Substitutions in a minibinder against an archaeal EF-hand protein

The target is an EF-hand domain-containing protein from Archaea, possibly represented here by a single domain.

Target sequence: MDLEDESWSIDEAITNLKNAMKENKQGASDIFSSIDANDDGKINGPELYKGLIEHIGNRLSPGQVSMIINALDMNNDNRIDLAELSVALEEEE

Starting minibinder, 87 residues: SMRERWIRIFRRNLKDLKDSIKEEDFDAVLFYVEVLYMDAKLLQDKKLIKEFKKALKEAIKAAKKKRNYFSLITIIGYKALVDILLQ

Here is the predicted structure of the unmutated complex.
């Protein structure tokens, strides 16, 4: 796997997440309601990973979760905004 | 470049691993160890691998001190993989 394949893996990780959430009838807000976000509504990789396991099962690896965080992490602080994830997940056609 | 972006991501994950060790949050430690191992394999950067090995030793020490044997065994496994495969 080379670095260009990592970009393909990011798209695959997002698609895998969307499919798993649809199968389990879970939205982003359902997942985030069980996660202890800080005051600014941001979560890190381990928090997202744990929340996903609780709601959709072990469908994504830590690496895939990290890729999702990195794709959406606008501040380069290894955390994402709930709104950012919600929009990305709900842009499905 | 894409390689430079992945080096920056690696370093951020490494910092968060170290913070998780200090906080004794072993769920987070195991998450970052797996992420960093995969990125280390991809990058094959000797300096980054050396820094990761140092953090793995710190994680092992912390897991031993807290008697978290599941985490300890898992982290030792990753340390061995790094020592054998990524030198």
């Amino acid at each position: 796997m080379d670095l260009e394949d990592e970009s393909w893996s990011i798209d695959e990780a997002i698609t895998n997440l969307k499919n798993a959430m649809k199968e389990n009838k879970q939205g982003a807000s359902d997942i985030f309601s069980s996660i202890d976000a800080n005051d600014d509504g941001k979560i890190n990789g381990p928090e997202l990973y744990k929340g996903l396991i609780e709601h959709i099962g072990n469908r994504l690896s830590p690496g895939q979760v990290s890729m999702i965080i990195n794709a959406l992490d606008m501040n380069n602080d290894n955390r994402i905004d709930l709104a950012e994830l919600s929009v990305a997940l709900e842009e499905e056609e | 470049s894409m390689r430079e972006r992945w080096i920056r991501i690696f370093r951020r994950n490494l910092k968060d691993l170290k913070d998780s060790i200090k906080e004794e949050d072993f769920d987070a430690v195991l998450f970052y160890v797996e992420v960093l191992y995969m990125d280390a394999k991809l990058l094959q950067d000797k300096k980054l691998i050396k820094e990761f090995k140092k953090a793995l030793k710190e994680a092992i020490k912390a897991a031993k001190k807290k008697r978290n044997y599941f985490s300890l065994i898992t982290i030792i496994g990753y340390k061995a993989l790094v020592d054998i495969l990524l030198q």

All structures and effects on binding are computed, not measured.

Trial 1 combines Ala28→Ile, Phe31→Met and Glu34→Ile, a change predicted to reduce affinity sharply. All three positions lie on the binder's second helix. In the starting design, Ala28 rests against target Pro46 and Glu34 against target Pro62, while Phe31 lies between them, touching target Gly45, Pro46, Tyr49, Pro62 and Val65. The variant cannot be placed reliably on the target, so its contacts are unknown and the loss cannot be assigned to one substitution. The starting design remains the incumbent.

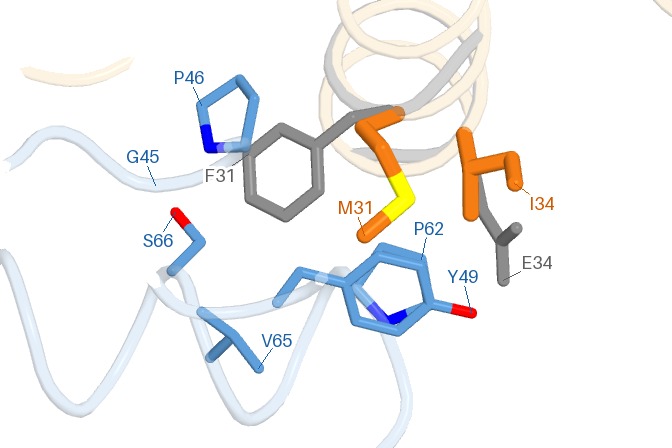
Phe31→Met and Glu34→Ile are overlaid on the earlier pose near target Pro46, Tyr49 and Pro62, with old side chains gray, new ones orange and target residues blue. Only one of the repeated predictions is pictured each time, with dashes for its possible hydrogen bonds; a bond that most other predictions lack is treated as absent in the text.

Trial 2 tests Phe31→Met alone, and the variant's predicted affinity is far lower than the incumbent's. Again no dependable pose emerges. Methionine is hydrophobic but narrow and flexible, and probably cannot replace a flat ring against the target's prolines and Tyr49. This substitution is enough to account for trial 1, which therefore says little about the two isoleucines.

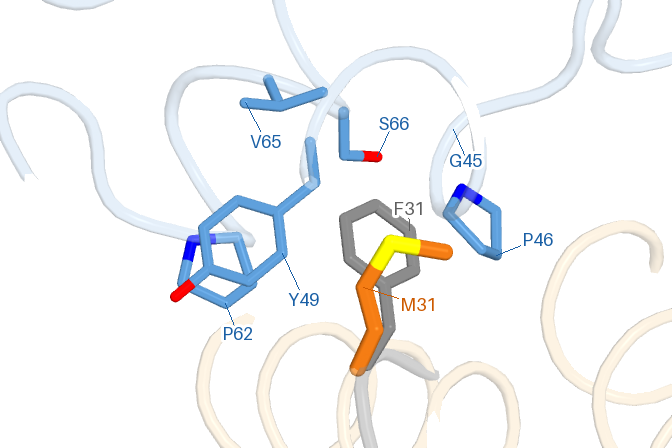
Phe31→Met is overlaid on the earlier pose beside target Gly45, Pro46, Tyr49, Pro62 and Val65.

In trial 3 the binder carries Arg12→Phe, Asn13→Gln and Leu42→Arg, and its affinity is predicted to fall. On the first helix, Arg12 forms a salt bridge with target Asp73, hydrogen-bonds to Asn76 and lies against Asn76 and Asn78, all in a target loop. Phe12 only grazes the two asparagines. Binder Asn13 hydrogen-bonds to target Asn78, whereas the longer Gln13 bonds to Ser66 instead. On the second helix, Leu42 touches target Leu3 and Glu6, and Arg42 keeps only Glu6. The weaker hold on the loop is a plausible cause, although the three effects are not separated.

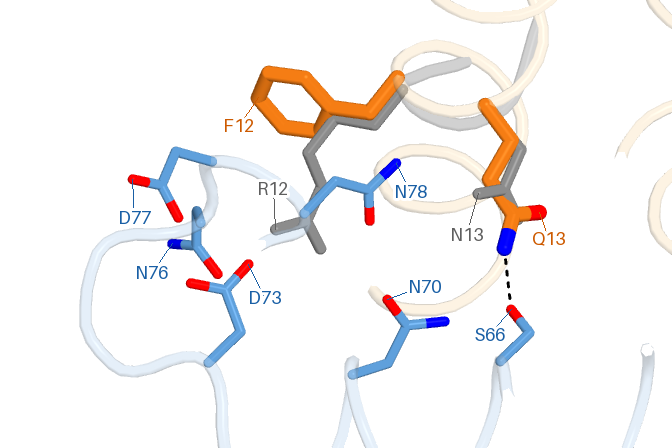
Arg12→Phe and Asn13→Gln are shown with target Ser66, Asp73, Asn76 and Asn78.

Under Arg3→Leu, in trial 4, predicted binding is preserved. Arg3, at the start of the binder's first helix, leans on the target's Leu3, and its replacement makes only marginal contact there. Since weakening this contact has no clear cost, it appears peripheral. The incumbent is retained.

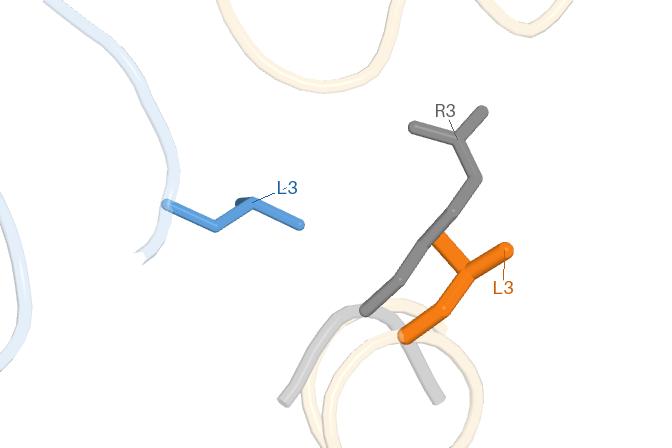
Binder Arg3→Leu is shown beside target Leu3.

In trial 5, Ala28→Gly makes for an essentially unchanged binder in the model. Removing the methyl group leaves little contact with target Pro46, while binder Met38, farther along the same helix, comes to rest on target Gly63. Either the methyl contributes little or the new contact offsets its loss. The glycine is not carried forward.

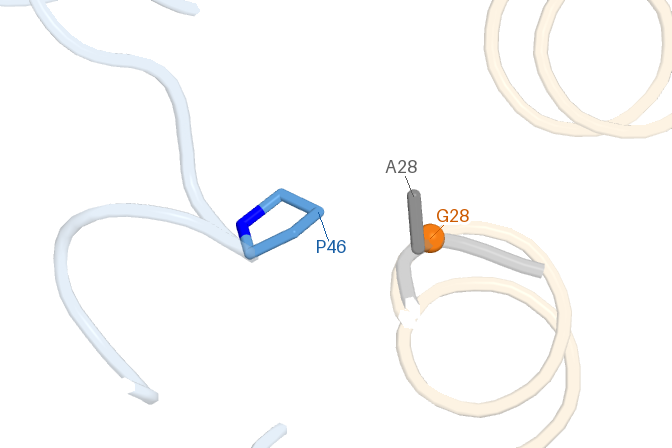
Ala28→Gly is shown beside target Pro46.

If Asp16→Ala, Asp27→Glu and Val35→Gln are made together, as in trial 6, the incumbent is expected to remain much the better binder. In the incumbent, Asp16 on the first helix hydrogen-bonds to target Asn78. On the second helix, Asp27 forms a salt bridge with target Lys50, and Val35 sits against Pro62 and Ser66. The variant has no credible placement. Alanine cannot make the side-chain hydrogen bond, glutamate extends the charge's reach, and glutamine puts a long polar group in place of a compact nonpolar one. Any of these could contribute.

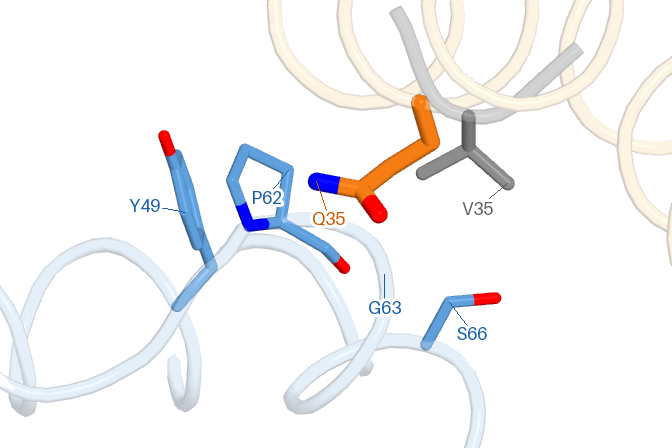
Val35→Gln is shown with target Tyr49, Pro62, Gly63 and Ser66.

Trial 7 introduces Phe31→His, which is computed to be a strongly affinity-reducing change. The model no longer settles on a bound arrangement. Histidine keeps a flat aromatic ring, but a smaller and more polar one. Together with the methionine result, this suggests that the target surface between Pro46 and Pro62 needs a side chain that is both broad and nonpolar.

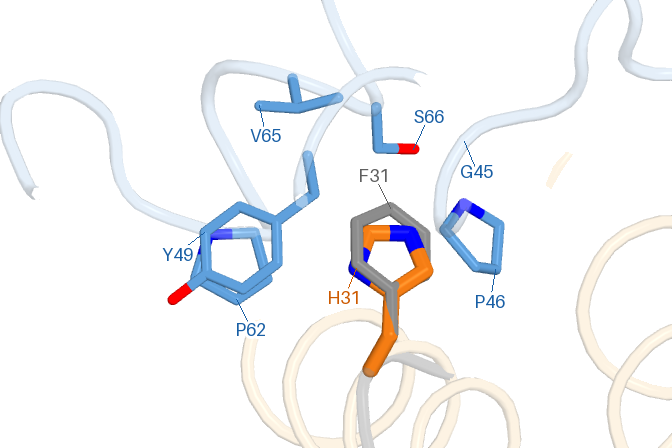
Phe31→His is overlaid on the earlier pose beside target Gly45, Pro46, Tyr49, Pro62 and Val65.

Trial 8 combines Trp6→Asn, Asp39→Trp and Glu58→Lys, and the variant has higher predicted affinity than the incumbent. Trp6, on the first helix, touches target Leu3 and Glu6, whereas Asn6 has no persistent partner. Asp39, on the second helix, makes no stable target contact, and Trp39 merely brushes Asn70. Position 58, on the third helix, has no lasting contact in either form. Elsewhere, binder Met38 settles against target Gly63 and Met67, Arg12 gains contact with Asp77, and Leu42 leaves Leu3.

The substituted residues' own contacts do not explain the gain. Closer seating of Met38 may help, as may the removal of two negative charges from a binder facing an acidic target, but no single substitution can be credited. All three are carried forward in the new incumbent.

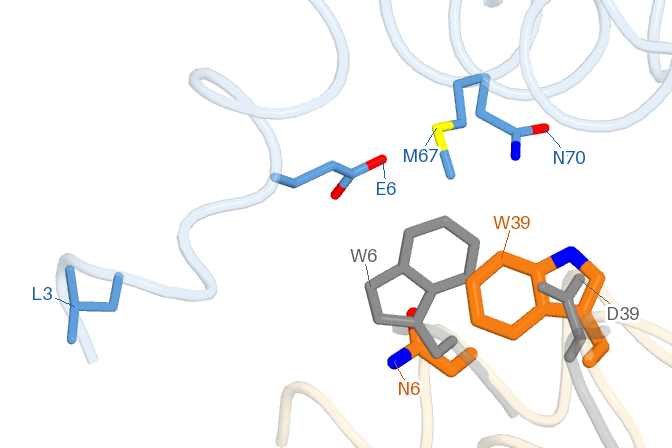
Trp6→Asn and Asp39→Trp are shown with target Leu3, Glu6, Met67 and Asn70.

With Ile9→Val, Phe31→Met and Tyr32→Ala, in trial 9, affinity is expected to fall steeply. In the incumbent, Ile9 on the first helix lies against target Asn70, and Tyr32 joins Phe31 at target Pro46. The variant yields no trustworthy complex. Valine and alanine both remove packing surface, but Met31 alone has the same effect in trial 2, so their cost is unknown.

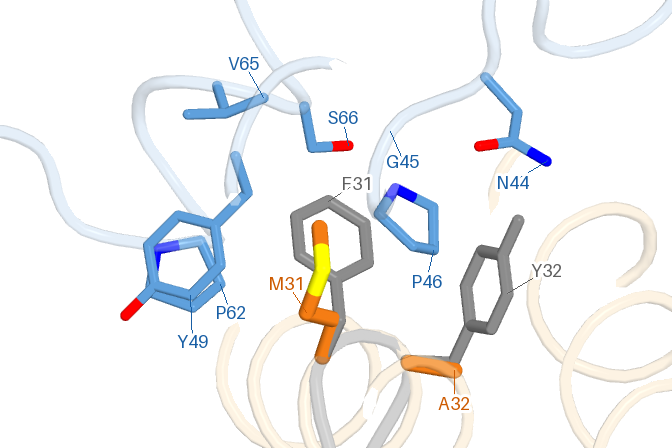
Phe31→Met and Tyr32→Ala are overlaid on the earlier pose near target Gly45, Pro46, Tyr49 and Pro62.

Under Arg12→Leu, Asn13→Ser and Phe31→Met, in trial 10, modelled binding is severely impaired. The incumbent's Arg12 hydrogen-bonds to the backbone of target Asn76 and lies along Asn76, Asp77 and Asn78, while Asn13 bonds to Asn78. No reliable pose shows what leucine and serine do there. The loss of the Phe31 ring is again a sufficient explanation and masks the other two substitutions.

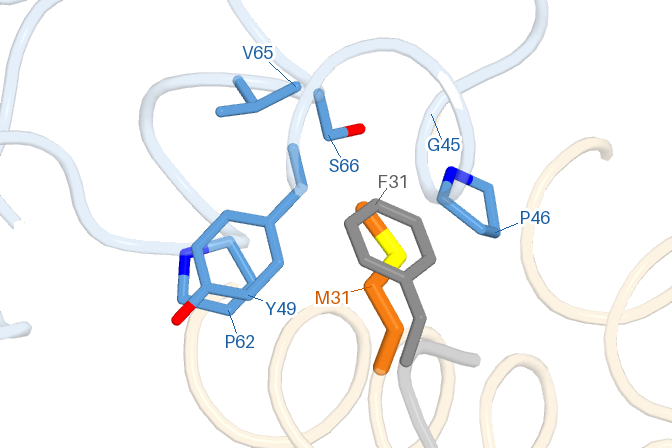
Phe31→Met is shown with target Gly45, Pro46, Tyr49, Pro62 and Val65.

In trial 11, Val35→Tyr makes for a far worse predicted binder. Val35 lies one helical turn from Phe31, against target Pro62 and Ser66, and with tyrosine there the model finds no convincing complex. The likeliest reading is that the space suits a small side chain and that a large ring prevents the second helix from seating as before.

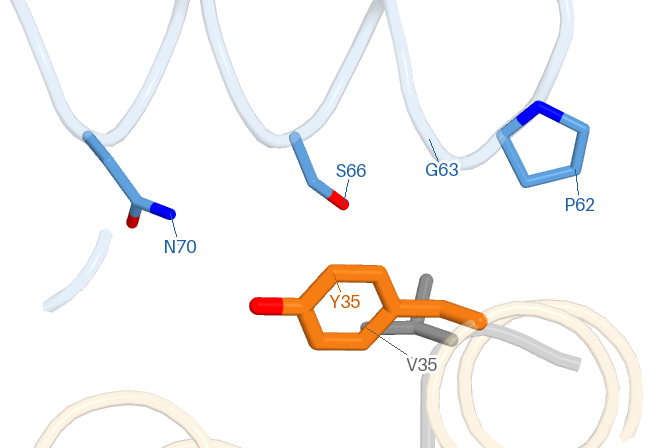
Val35→Tyr is shown with target Pro62, Gly63, Ser66 and Asn70.

If the binder takes Ala28→Asn, Phe31→Leu and Val35→Phe, as in trial 12, the incumbent is predicted to outperform it by a wide margin. The binder moves on the target. Asn28 hydrogen-bonds to target Asn44, where Ala28 touches Pro46. Leu31 retains only Pro46, and Phe35 occupies much of the former Phe31 site, contacting Gly45, Pro46, Tyr49 and Pro62. Binder Trp39 reaches target Gly63, but the salt bridge from binder Asp27 to Lys50 is lost, as are the contacts of Glu34 with Pro62 and Arg12 with Asp77. The patch thus appears to attract a phenyl ring, but supplying it from the next turn seems to pull neighboring residues out of register.

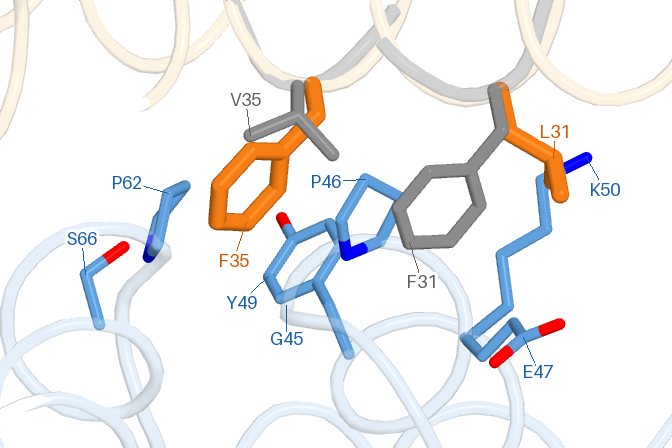
Phe31→Leu and Val35→Phe are shown near target Pro46, Tyr49, Lys50 and Pro62, with the old binder overlaid on the new pose.

Trial 13 introduces Arg12→Ser, an affinity-neutral change by prediction. Serine gives up the hydrogen bond to the backbone of target Asn76 and the contact with Asp77, and scarcely reaches Asn76 and Asn78. Despite its many interactions, arginine evidently brings little net benefit, perhaps because immobilizing and desolvating a long charged side chain offsets them. The incumbent stands.

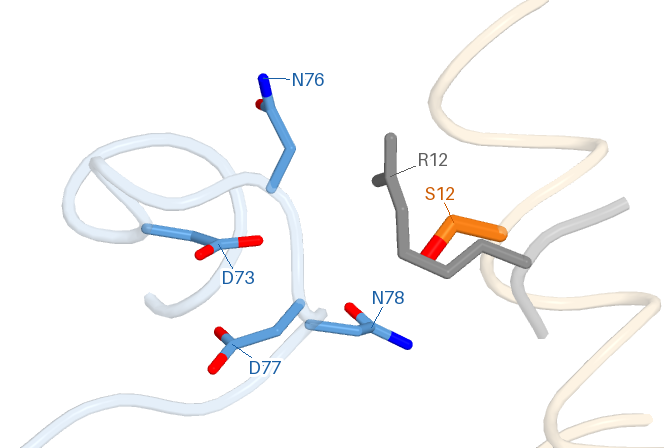
Arg12→Ser is shown with target Asp73, Asn76, Asp77 and Asn78.

The Asn13→Phe variant of trial 14 has lower computed affinity than the incumbent. The hydrogen bond to target Asn78 gives way to packing against Ser66, Asn70 and Asn78. Binder Trp39 gains a hydrogen bond to target Ser66, and Arg12 loses touch with Asp77. The larger contact area does not compensate, probably because the ring covers polar groups without bonding to them. Gln13 also loses the Asn78 bond in trial 3, consistent with a preference for the short amide.

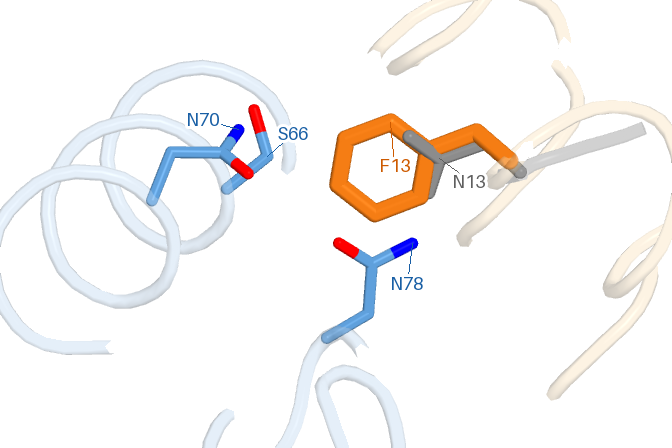
Asn13→Phe is shown with target Ser66, Asn70 and Asn78.

Should the incumbent carry Phe31→Met alone, as in trial 15, its predicted affinity drops sharply. The ring's contacts from target Gly45 to Val65 again give way to an undefined pose. This repeats trial 2 on a different background and shows that the substitutions from trial 8 do not relieve the dependence on Phe31.

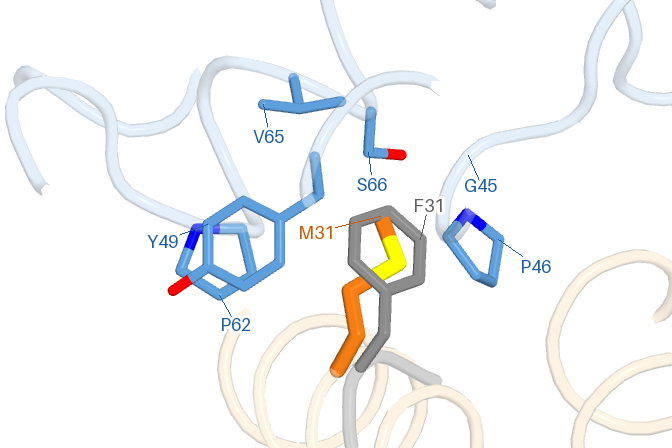
Phe31→Met is shown against target Gly45, Pro46, Tyr49, Pro62 and Val65.

Under Arg12→Leu alone, in trial 16, predicted binding is improved. Leucine gives up the bond to the backbone of target Asn76 and the contact with Asp77 but stays packed against Asn76 and Asn78, which serine here and phenylalanine in trial 3 only graze. A medium-sized aliphatic side chain may fit the loop's surface without arginine's cost in flexibility and desolvation, and leucine also suits a helix. The same substitution is present in trial 10, where any benefit is hidden. This variant becomes the incumbent.

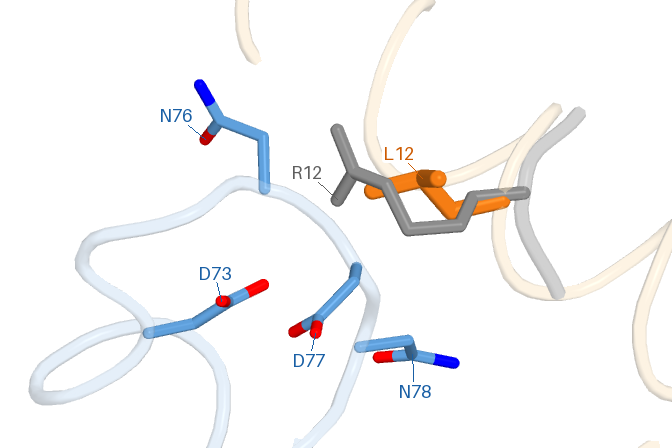
Arg12→Leu is shown with target Asp73, Asn76, Asp77 and Asn78.

In trial 17, Ile9→Gln, Val35→Thr and Leu42→Tyr make for a much worse binder in the model. Gln9 keeps isoleucine's contact with target Asn70 and adds a hydrogen bond to Asn78. Thr35 still touches target Ser66 but hydrogen-bonds to the backbone of Pro62, where valine packs against that residue. Leu42 has no consistent partner in the incumbent, whereas Tyr42 meets target Trp8, as does binder Trp39. These added contacts do not explain the loss. Replacing nonpolar side chains at positions 9 and 35 may carry a desolvation penalty, but neither substitution is isolated.

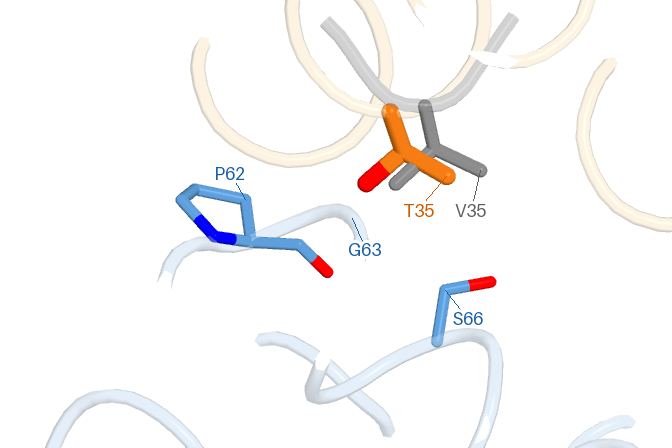
Val35→Thr is shown with target Pro62, Gly63 and Ser66.

If Phe31→Leu is made alone, as in trial 18, the incumbent is expected to be by far the better binder. No well-defined complex is obtained. Leucine is nonpolar, but its shorter, branched side chain probably cannot span target Gly45, Pro46, Tyr49, Pro62 and Val65 as the ring does. Like methionine, it indicates that hydrophobicity alone is insufficient here.

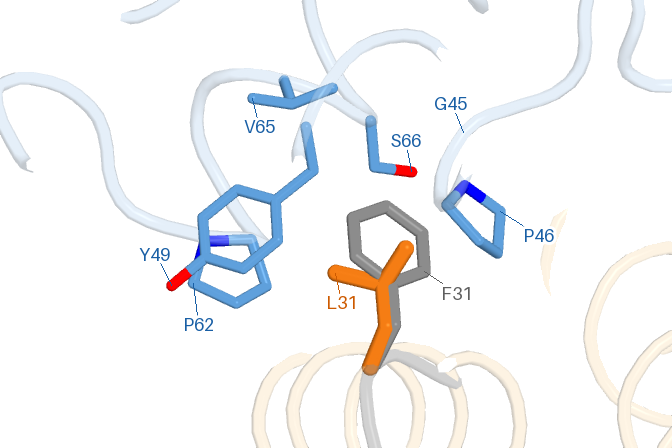
Phe31→Leu is overlaid on the earlier pose beside target Gly45, Pro46, Tyr49, Pro62 and Val65.

Trial 19 introduces Arg5→Thr, a change computed to be affinity-neutral. Arg5, on the first helix, makes only glancing contact with target Asn70, and Thr5 makes no sustained contact. Binder Arg8 gains a hydrogen bond to target Asn76 without evident net benefit. Position 5 appears marginal, and the incumbent is kept.

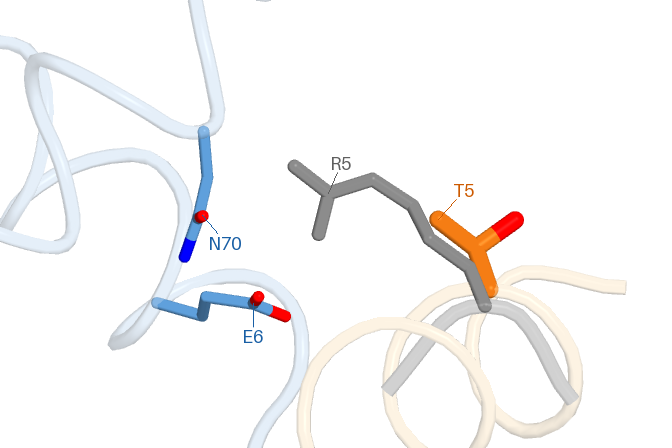
Arg5→Thr is shown with target Glu6 and Asn70.

The best design overall is that of trial 16, carrying Trp6→Asn, Arg12→Leu, Asp39→Trp and Glu58→Lys. It is predicted to bind far better than the starting design, with a confidently modelled interface.

Final sequence: SMRERNIRIFRLNLKDLKDSIKEEDFDAVLFYVEVLYMWAKLLQDKKLIKEFKKALKKAIKAAKKKRNYFSLITIIGYKALVDILLQ

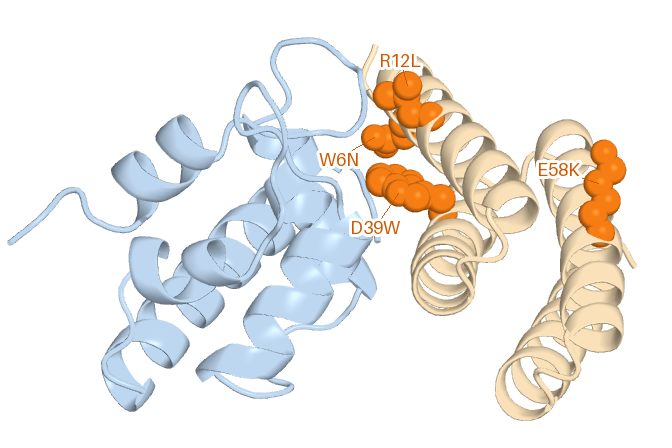
The whole final complex is shown with the target pale blue, the binder pale orange and the side chains that differ from the start as orange spheres.

For this target, the predictions favor above all a broad nonpolar ring on the patch formed by Gly45, Pro46, Tyr49, Pro62 and Val65. Binder Phe31 supplies it, and methionine, histidine and leucine all fall well short. One turn away, the compact Val35 suits target Pro62 and Ser66. Tyrosine there is strongly disfavored, and glutamine, threonine and phenylalanine occur only in poorly performing combinations. Around this core, binder Ala28 and Tyr32 touch target Pro46, Glu34 touches Pro62, Met38 covers Gly63 and Met67, and Asp27 pairs with Lys50. Ala28 can shrink to glycine, while the others are not tested singly.

On the first helix, the predictions favor a medium-sized aliphatic residue, Leu12, against target Asn76 and Asn78, and a short hydrogen-bonding residue, Asn13, facing Asn78. Binder Asp16 also bonds to Asn78 and Ile9 rests on Asn70, although their separate contributions are unresolved. Binder positions 3 and 5 tolerate the changes tried, and contact with target Leu3 appears dispensable. The changes to avoid are replacing the Phe31 ring, adding bulk at position 35 and trading the hydrogen bond at position 13 for aromatic packing. Additional contacts do not by themselves bring stronger predicted binding.